The binder, an antibody Fv, covered a patch of Aeromonas 5-hydroxyisourate hydrolase made up of strand residues, neighboring loops and short helical stretches, where exposed hydrophobic side chains lay among charged ones. All structures and effects on binding were computed, and none was tested experimentally.

Target sequence: MTVLTTATLLLAAGVANAADKTDASLLATDPYQLSSHVLDTSMGKGASSVEVKLFKAADDKSETWTLVDTQKTDSNGRIKTFLPREKGNAADKLGKYKLTFATGAYYQAQKKETFYPNVSVEFSISDNTHYHVPITLTQYGYSTYRGN

Starting Fv: VH: DVQLQESGPSLVKPSQTLSLTCSVTGDSMIPFKWSWIRKFPGNRLEYMGYVNDKDSTNYNPSLKSRISITRDTSKNQYYLDLNSVTTEDTATYYCANRPTDYWGQGTLVTVSA VL: DIVLTQSPATLSVTPGNSVSLSCRASQSIEYYLHWYQQKSHESPRLLIKYIEYSQSGIPSRFSGSGSGTDFTLSINSVETEDFGMYFCQQTDNTPYTFGGGTKLEIK

Structure prediction before any mutation:
């Protein structure tokens, strides 16, 4: 439709302005779109040096996972640097993701047993906002939630 | 950790195609962008281009008609082809990801008759 | 193409002193400015991304600042291992470009 083309230009300008403003504004305060935190609740501390792998699915229904990034938690149990924001590629980062936490190796380094050789958390990124995907962890339990 | 290793010929004759391979080890990671960068004598760095996770490419316009960046994720490899080389293409070539967070060791390619 | 001009071209410093390296862009690149170190016979190493975000394993003596077109890499109390080349890079617009580099050398 020609009005939709003009409205698409305004929508594209509005969407482009919103996307450009959103990207630039988010980068000014938040240059990484995804973060995580591993809290060892038995110690009341962040779990340091936990390997965390980030996977992306080919589509919403796929069981095929592509490894995108691997990082380790810092001394506070955090990873702040998943999915760096790049200009003009916000749409490329939408989709289904999985974080896999190497919880078995974490406890083995402390000579402790765990029920969890790994913990995986599947989630979706559906917009340009920041996503925080933490876990709390004991040798025999975990929980997760969407945080801020 | 991810490790990147460039391989290919160290000497290429003018007018031939320079072909390099970047092999990825440590993790079978397929990040959103894979880059090729070169460093000329005299320490000038040039970003050559990238291929993304959907096989879309973005090439430096100075190389547009001569460059091809491709990948084979089943082999965890990324490729650079640079056609019709001249002595001005003599440089150290690097692959990198995210798109330039982690770099390979680099390989010197000399273009000489 | 966005031109990044680094100054000075060479910076001689006695270990223990602090230095600042300049990178100026030919147009605003917002926050898409990154700093790399390259020592002799090594690959470039990302030090700081997005002006001020230090990468894992980078000593705290390295810091970045600036905005828009004017950017600075600061090294507080230079150590002998810091000597080498320093490059800035922009990723605001393709083609991505690098500065000409600053050589940090012992005085």
């Amino acid at each position: 439709m020609t009005v939709l083309t003009t409205a698409t230009l305004l929508l594209a300008a509005g969407v482009a302005n919103a996307a450009d403003k959103t990207d630039a504004s988010l980068l000014a305060t938040d240059p990484y779109q995804l973060s995580s935190h591993v809290l060892d609740t038995s110690m009341g501390k962040g779990a340091s040096s936990v390997e965390v792998k980030l996977f992306k699915a080919a589509d919403d229904k796929s069981e095929t996972w592509t490894l995108v990034d691997t990082q380790k938690t810092d001394s506070n149990g955090r990873i702040k640097t998943f999915l760096p924001r790049e200009k003009g590629n916000a749409a490329d980062k939408l989709g289904k993701y999985k974080l896999t936490f190497a919880t078995g190796a974490y406890y083995q380094a402390q000579k402790k047993e765990t029920f969890y050789p790994n913990v995986s958390v599947e989630f979706s990124i559906s917009d340009n906002t920041h996503y925080h995907v933490p876990i709390t962890l004991t040798q025999y339990g975990y929980s997760t939630y969407r945080g801020n | 950790d991810v490790q990147l290793q460039e391989s290919g010929p160290s000497l290429v004759k003018p007018s031939q195609t320079l072909s390099l391979t970047c092999s990825v080890t440590g993790d079978s990671m397929i990040p959103f962008k894979w880059s090729w960068i070169r460093k000329f004598p005299g320490n000038r760095l040039e970003y050559m281009g990238y291929v993304n996770d959907k096989d879309s490419t973005n090439y430096n316009p100075s190389l547009k008609s001569r460059i091809s960046i491709t990948r084979d994720t089943s082999k965890n490899q990324y490729y650079l082809d640079l056609n019709s080389v001249t002595t001005e293409d003599t440089a150290t070539y690097y692959c990198a990801n995210r798109p330039t967070d982690y770099w390979g060791q680099g390989t010197l390619v000399t273009v000489s008759a | 193409d966005i031109v990044l001009t680094q100054s000075p071209a060479t910076l001689s410093v006695t270990p223990g002193n602090s230095v600042s390296l300049s990178c100026r862009a030919s147009q605003s690149i917002e926050y898409y400015l990154h700093w790399y170190q390259q020592k002799s016979h090594e690959s470039p190493r990302l030090l700081i991304k997005y002006i001020e975000y230090s990468q894992s394993g980078i000593p705290s003596r390295f810091s970045g600042s600036g905005s828009g077109t004017d950017f600075t890499l600061s090294i507080n109390s230079v150590e002998t291992e810091d000597f080498g080349m320093y490059f800035c890079q922009q990723t605001d617009n393709t083609p991505y470009t690098f500065g000409g580099g600053t050589k940090l050398e012992i005085k």

Numbering is sequential along each chain. H: and L: mark the binder's heavy and light chains, and residues without a prefix belong to the target. At the start, the heavy chain lay over Thr66 to Asp69 and reached Glu86 and Asp92, while the light chain covered Leu27 to Tyr32 and Pro84 to Lys87. Each trial was built on and compared with the template, the best design up to that point.

## Trial 1

The replacements L:p.Tyr32Glu and L:p.Tyr50Trp were predicted to be strongly unfavorable for binding. L:Tyr32, in CDR-L1, had rested against Leu27 and Lys87. L:Tyr50, in CDR-L2, had met Leu27, Pro31, Tyr32 and Pro84 and hydrogen-bonded to the Arg85 backbone. The variant could not be placed reliably on the target. Glutamate gave up an aromatic face and tryptophan needed more room, so either could have been responsible.

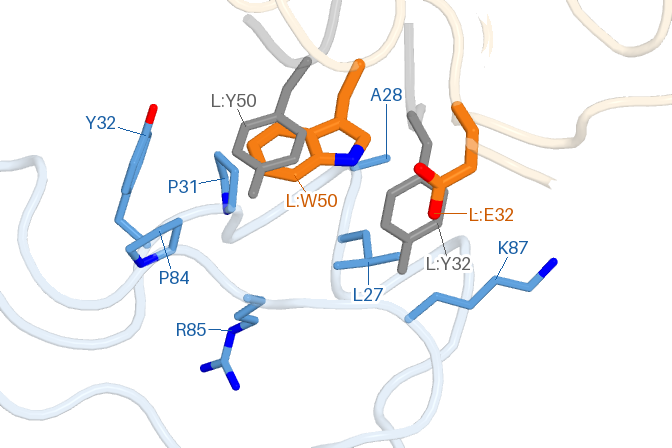
L:p.Tyr50Trp and L:p.Tyr32Glu near Leu27, Pro31, Tyr32, Pro84 and Lys87, with old side chains gray, new ones orange and target residues blue. In every panel, a dashed line is a polar contact in that particular model; some don't hold up in repeat predictions, and the text doesn't count them.

## Trial 2

With L:p.Tyr31Phe, predicted affinity was higher than the template's. This CDR-L1 ring moved from Leu27 and Ala28 to Pro31. Aromatic rings stack well on proline, and removing the hydroxyl may have let this one settle there. The gain came even though H:Arg98 lost Pro84 and its hydrogen bond to the Thr81 backbone, and L:Tyr32 lost Leu27. The variant became the template.

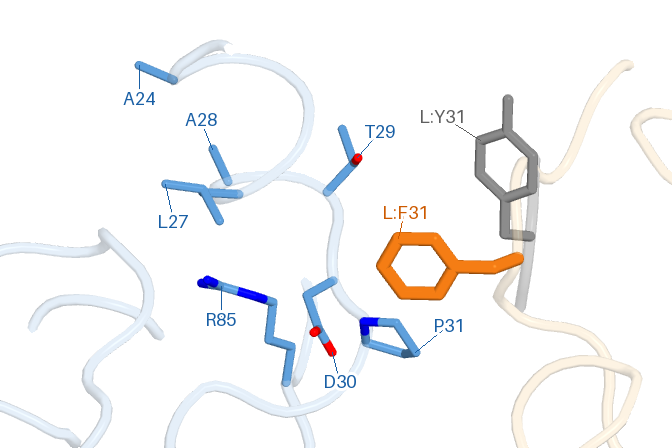
L:p.Tyr31Phe with Leu27, Ala28, Thr29 and Pro31.

## Trial 3

The pair L:p.Phe31Leu and L:p.Tyr50Lys was computed to bind far worse than the template and was dropped. Both original rings had lain against Pro31, and the variant yielded no trustworthy complex. Neither leucine nor lysine offers a flat face, and lysine may also have brought positive charge near Arg85, but their separate effects were unknown.

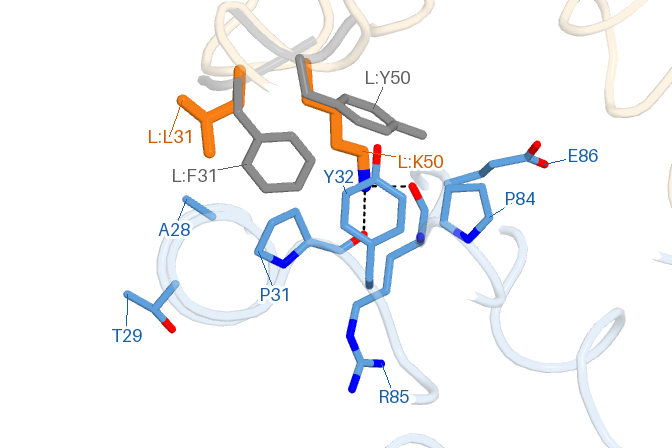
L:p.Tyr50Lys and L:p.Phe31Leu with Pro31, Tyr32, Pro84 and Arg85.

## Trial 4

For L:p.Tyr32Pro with L:p.Tyr53Thr, binding was expected to fall sharply. In the template, L:Tyr32 leaned on Lys87, and L:Tyr53 in CDR-L2 covered Pro31 and Tyr32. No dependable binding arrangement emerged for the variant. Both new side chains were much smaller, and proline could also have distorted CDR-L1. The template stayed.

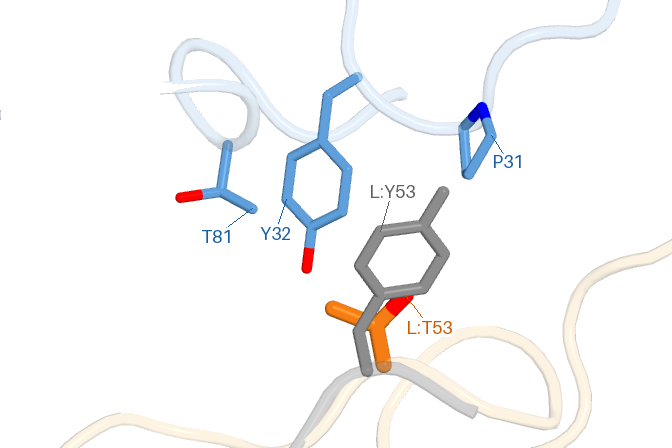
L:p.Tyr53Thr near Pro31, Tyr32 and Thr81, with the variant laid onto the template's pose.

## Trial 5

The modeled affinity of H:p.Ile30Arg came out about even with the template's. In the template, this CDR-H1 isoleucine had no consistent partner, whereas arginine reached Thr66. It formed no salt bridge, and contact from so flexible a side chain apparently added little. The replacement was not kept.

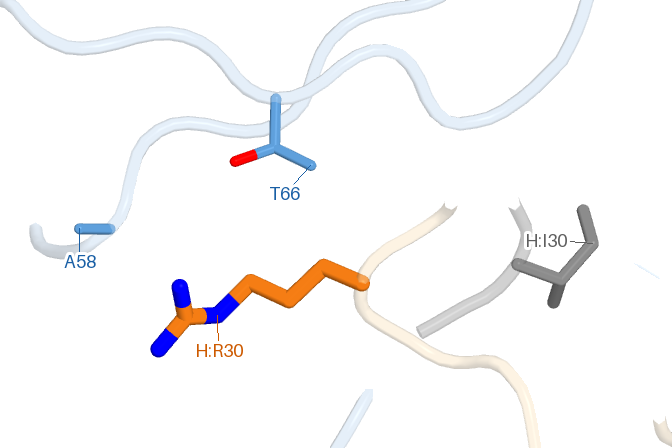
H:p.Ile30Arg near Ala58 and Thr66, with the template laid onto the new pose.

## Trial 6

Together, H:p.Asp27Tyr and H:p.Ser28Asn were predicted to be roughly neutral for binding. Both original CDR-H1 residues had only grazed Leu67. The tyrosine lay against Val68 and hydrogen-bonded to its backbone, while the asparagine brushed Thr66 and Leu67. The contacts did not explain why these additions brought no gain, and neither replacement was retained.

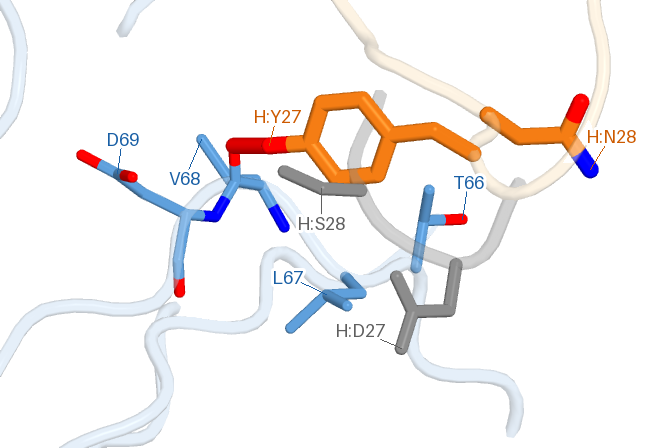
H:p.Asp27Tyr and H:p.Ser28Asn beside Thr66, Leu67, Val68 and Asp69.

## Trial 7

With L:p.Tyr50Arg, computed affinity was lower than the template's. Arginine kept Pro31 but gave up Tyr32, Pro84 and the hydrogen bond to the Arg85 backbone. It instead met Thr29 and Arg85 and hydrogen-bonded to the backbones of Ala28 and Thr29.

The binder also shifted. H:Asp27 gained a hydrogen bond to Thr70 and H:Arg98 regained Thr81 and Pro84, but L:Phe31 left Pro31, L:Tyr53 left Tyr32 and H:Phe32 left Lys93. Disrupted ring contacts and repulsion from Arg85 probably outweighed the new hydrogen bonds. The template was unchanged.

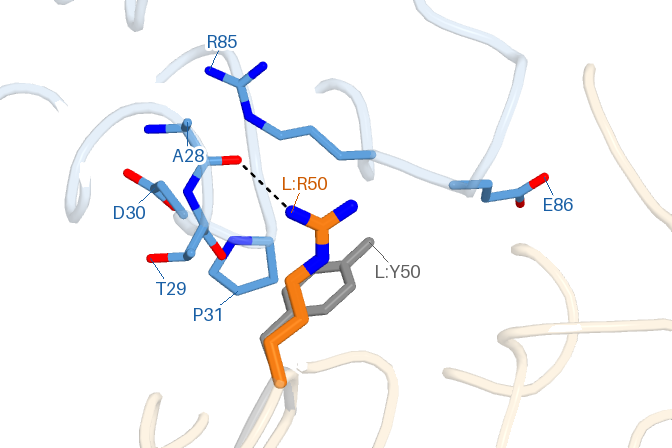
L:p.Tyr50Arg with Ala28, Thr29, Pro31 and Arg85, the template laid onto the new pose.

## Trial 8

The H:p.Asp27Gly variant was modeled as about equivalent to the template in binding. Aspartate's faint contact with Leu67 disappeared, and glycine found no regular partner. Together with trial 6, this suggested that the side chain at this position mattered little. Aspartate was retained.

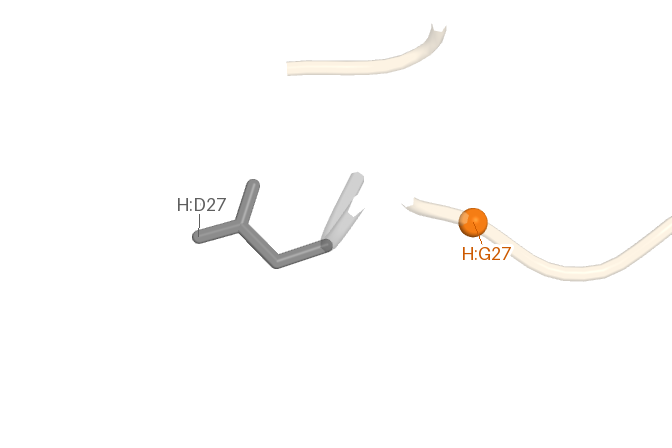
H:p.Asp27Gly with the template laid onto the new pose and no target residue close enough to be drawn.

## Trial 9

For L:p.Tyr53Ser, the model expected binding to drop steeply. Tyrosine had covered Pro31 and Tyr32, while serine only skimmed Pro31. H:Arg98 recovered its hydrogen bond to the Thr81 backbone, without rescuing the variant. Serine kept a hydroxyl, so the loss pointed to the reach and surface of the ring. L:Tyr53 stayed in the template.

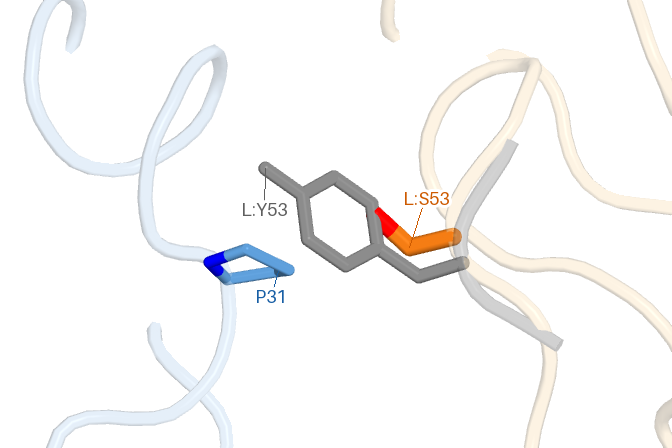
L:p.Tyr53Ser beside Pro31, with the template laid onto the new pose.

## Trial 10

The predicted affinity of the variant with H:p.Met29Leu and L:p.Tyr50Phe came out ahead of the template's. In CDR-H1, methionine had lightly touched Leu67 and Val68, and leucine just reached Leu67. Phenylalanine kept the ring contacts with Pro31, Tyr32 and Pro84 but could not hydrogen-bond to Arg85. That bond was apparently dispensable, perhaps because it scarcely repaid the cost of taking a hydroxyl out of water. Neither replacement could be credited alone, and both entered the template.

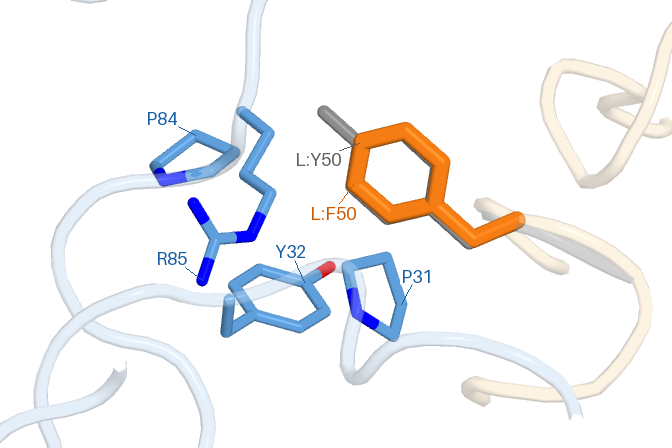
L:p.Tyr50Phe with Pro31, Tyr32, Pro84 and Arg85, the earlier template laid onto the new pose.

## Trial 11

The combination of H:p.Arg98Gln and L:p.Thr91Met had an unfavorable predicted effect on binding. H:Arg98, in CDR-H3, had formed a salt bridge with Asp69, whereas neutral glutamine merely grazed Glu86. In CDR-L3, methionine touched Lys87 as lightly as threonine had, and L:Asp92 came to lie against that lysine. The lost charge pair was the likelier cause, though it was not tested alone. Both replacements were discarded.

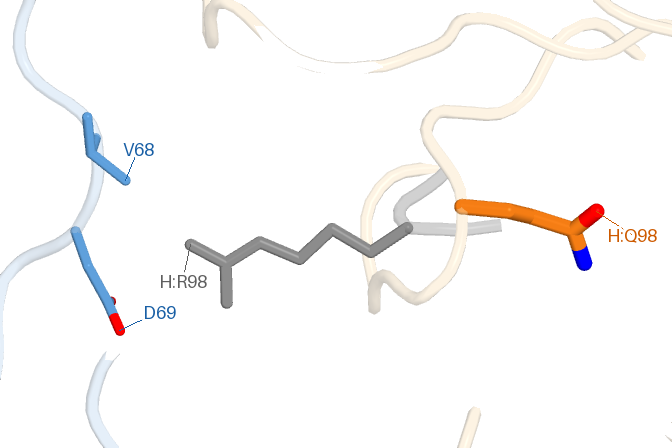
H:p.Arg98Gln near Val68 and Asp69.

## Trial 12

With H:p.Pro31Leu and H:p.Ser56Lys, modeled affinity was higher than the template's. The CDR-H1 proline had met only Val68, while leucine extended across Lys56, Thr66 and Val68. Its branched side chain plausibly suited the nonpolar parts of these strand residues. Neither serine nor lysine at H:56, in CDR-H2, made lasting contact, although an indirect or electrostatic contribution remained possible. Both replacements were carried forward.

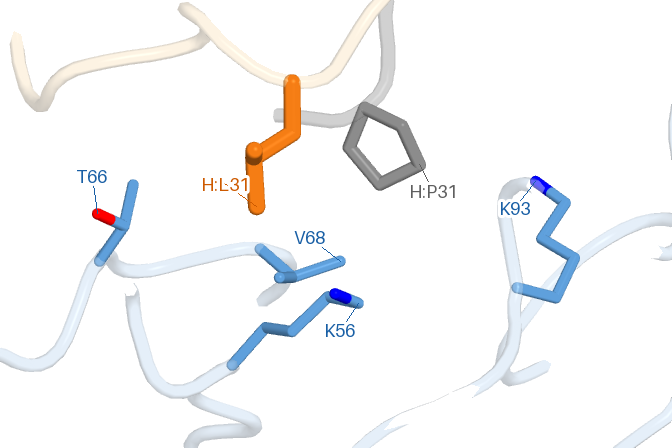
H:p.Pro31Leu with Lys56, Thr66, Val68 and Lys93.

## Trial 13

The replacements L:p.Phe31Tyr and L:p.Phe50Tyr gave worse predicted binding than the template. The ring at L:31 kept Pro31 but exchanged Thr29 for Leu27, and the one at L:50 kept its partners and regained the hydrogen bond to the Arg85 backbone. Elsewhere, the salt bridges from H:Lys33 to Glu86 and from L:Glu30 to Lys87 were lost. The hydroxyls may have nudged the binder away from these pairings. The direction agreed with trials 2 and 10, and both phenylalanines stayed.

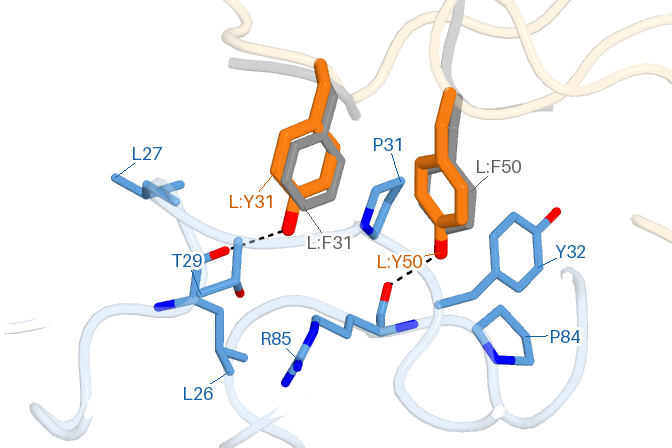
L:p.Phe50Tyr and L:p.Phe31Tyr with Leu27, Thr29, Pro31, Tyr32, Pro84 and Arg85.

## Trial 14

For L:p.Phe31Leu with L:p.Tyr53Leu, binding was expected to fall a long way. The original rings had covered Thr29, Pro31 and Tyr32 between them, and the variant's position on the target could not be established. Leucine is hydrophobic too, which suggested that ring shape or size mattered at one or both positions. The pair was set aside.

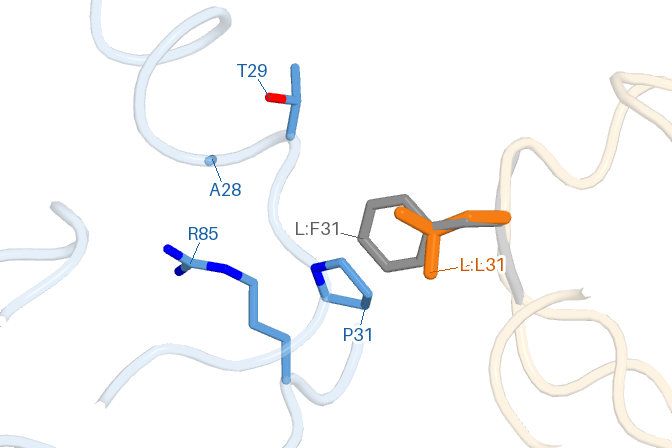
L:p.Phe31Leu near Ala28, Thr29, Pro31 and Arg85, with the variant laid onto the template's pose.

## Trial 15

The computed affinity of the variant with L:p.Phe31Gln and L:p.Tyr53Thr came out far behind the template's. Glutamine lost Thr29 and Pro31 and found no stable substitute, while threonine kept Tyr32 but not Pro31. H:Phe32 and H:Arg98 both gained contact with Pro84, which did not make up the difference. Uncovering Pro31 was a likely cause, consistent with trial 9, and neither replacement was kept.

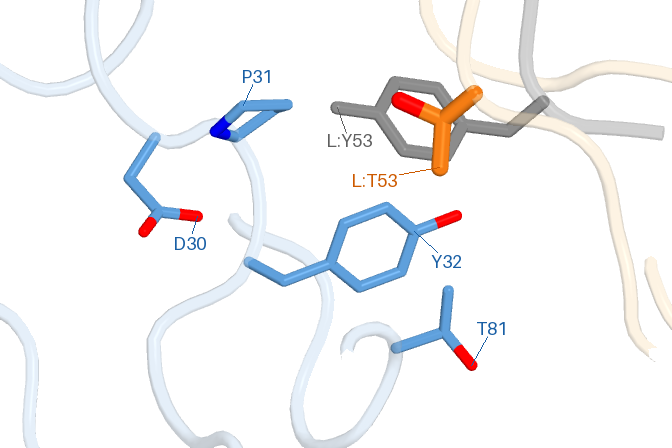
L:p.Tyr53Thr with Asp30, Pro31, Tyr32 and Thr81.

## The resulting design

The best design was the template from trial 12, carrying H:p.Met29Leu, H:p.Pro31Leu, H:p.Ser56Lys, L:p.Tyr31Phe and L:p.Tyr50Phe. It was predicted to bind far better than the starting Fv, and its interface was modeled with confidence.

Final Fv: VH: DVQLQESGPSLVKPSQTLSLTCSVTGDSLILFKWSWIRKFPGNRLEYMGYVNDKDKTNYNPSLKSRISITRDTSKNQYYLDLNSVTTEDTATYYCANRPTDYWGQGTLVTVSA VL: DIVLTQSPATLSVTPGNSVSLSCRASQSIEFYLHWYQQKSHESPRLLIKFIEYSQSGIPSRFSGSGSGTDFTLSINSVETEDFGMYFCQQTDNTPYTFGGGTKLEIK

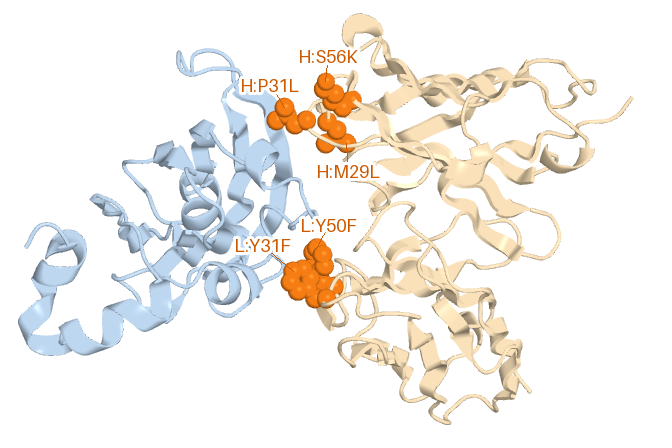
The whole final complex, with the target pale blue, the binder pale orange and side chains that differ from the start as orange spheres.

## What the target favored

Above all, the predictions favored aromatic rings around the target's Pro31, with phenylalanine at L:31 and L:50 and tyrosine at L:53. The latter two also covered Tyr32, and L:Phe50 reached Pro84. The preference for phenylalanine over tyrosine was isolated only at L:31. L:Tyr32, against Glu86 and Lys87, also appeared worth keeping, though it was only replaced in pairs.

On the strand surface, the favored design placed hydrophobic side chains over Val68, namely H:Phe32 and H:Leu31, which also spanned Lys56 and Thr66. It paired H:Arg98 with Asp69, H:Lys33 with Glu86, H:Lys54 with Asp92, and both L:Glu30 and L:Asp92 with Lys87. Of these charged residues, only H:Arg98 was ever replaced. H:27, H:28 and H:30 tolerated the replacements tried, without benefit.

The predictions argued against small, polar or aliphatic substitutes for the rings around Pro31, against positive charge at L:50 beside Arg85, and against giving up ring contacts or salt bridges in exchange for hydrogen bonds to the target backbone.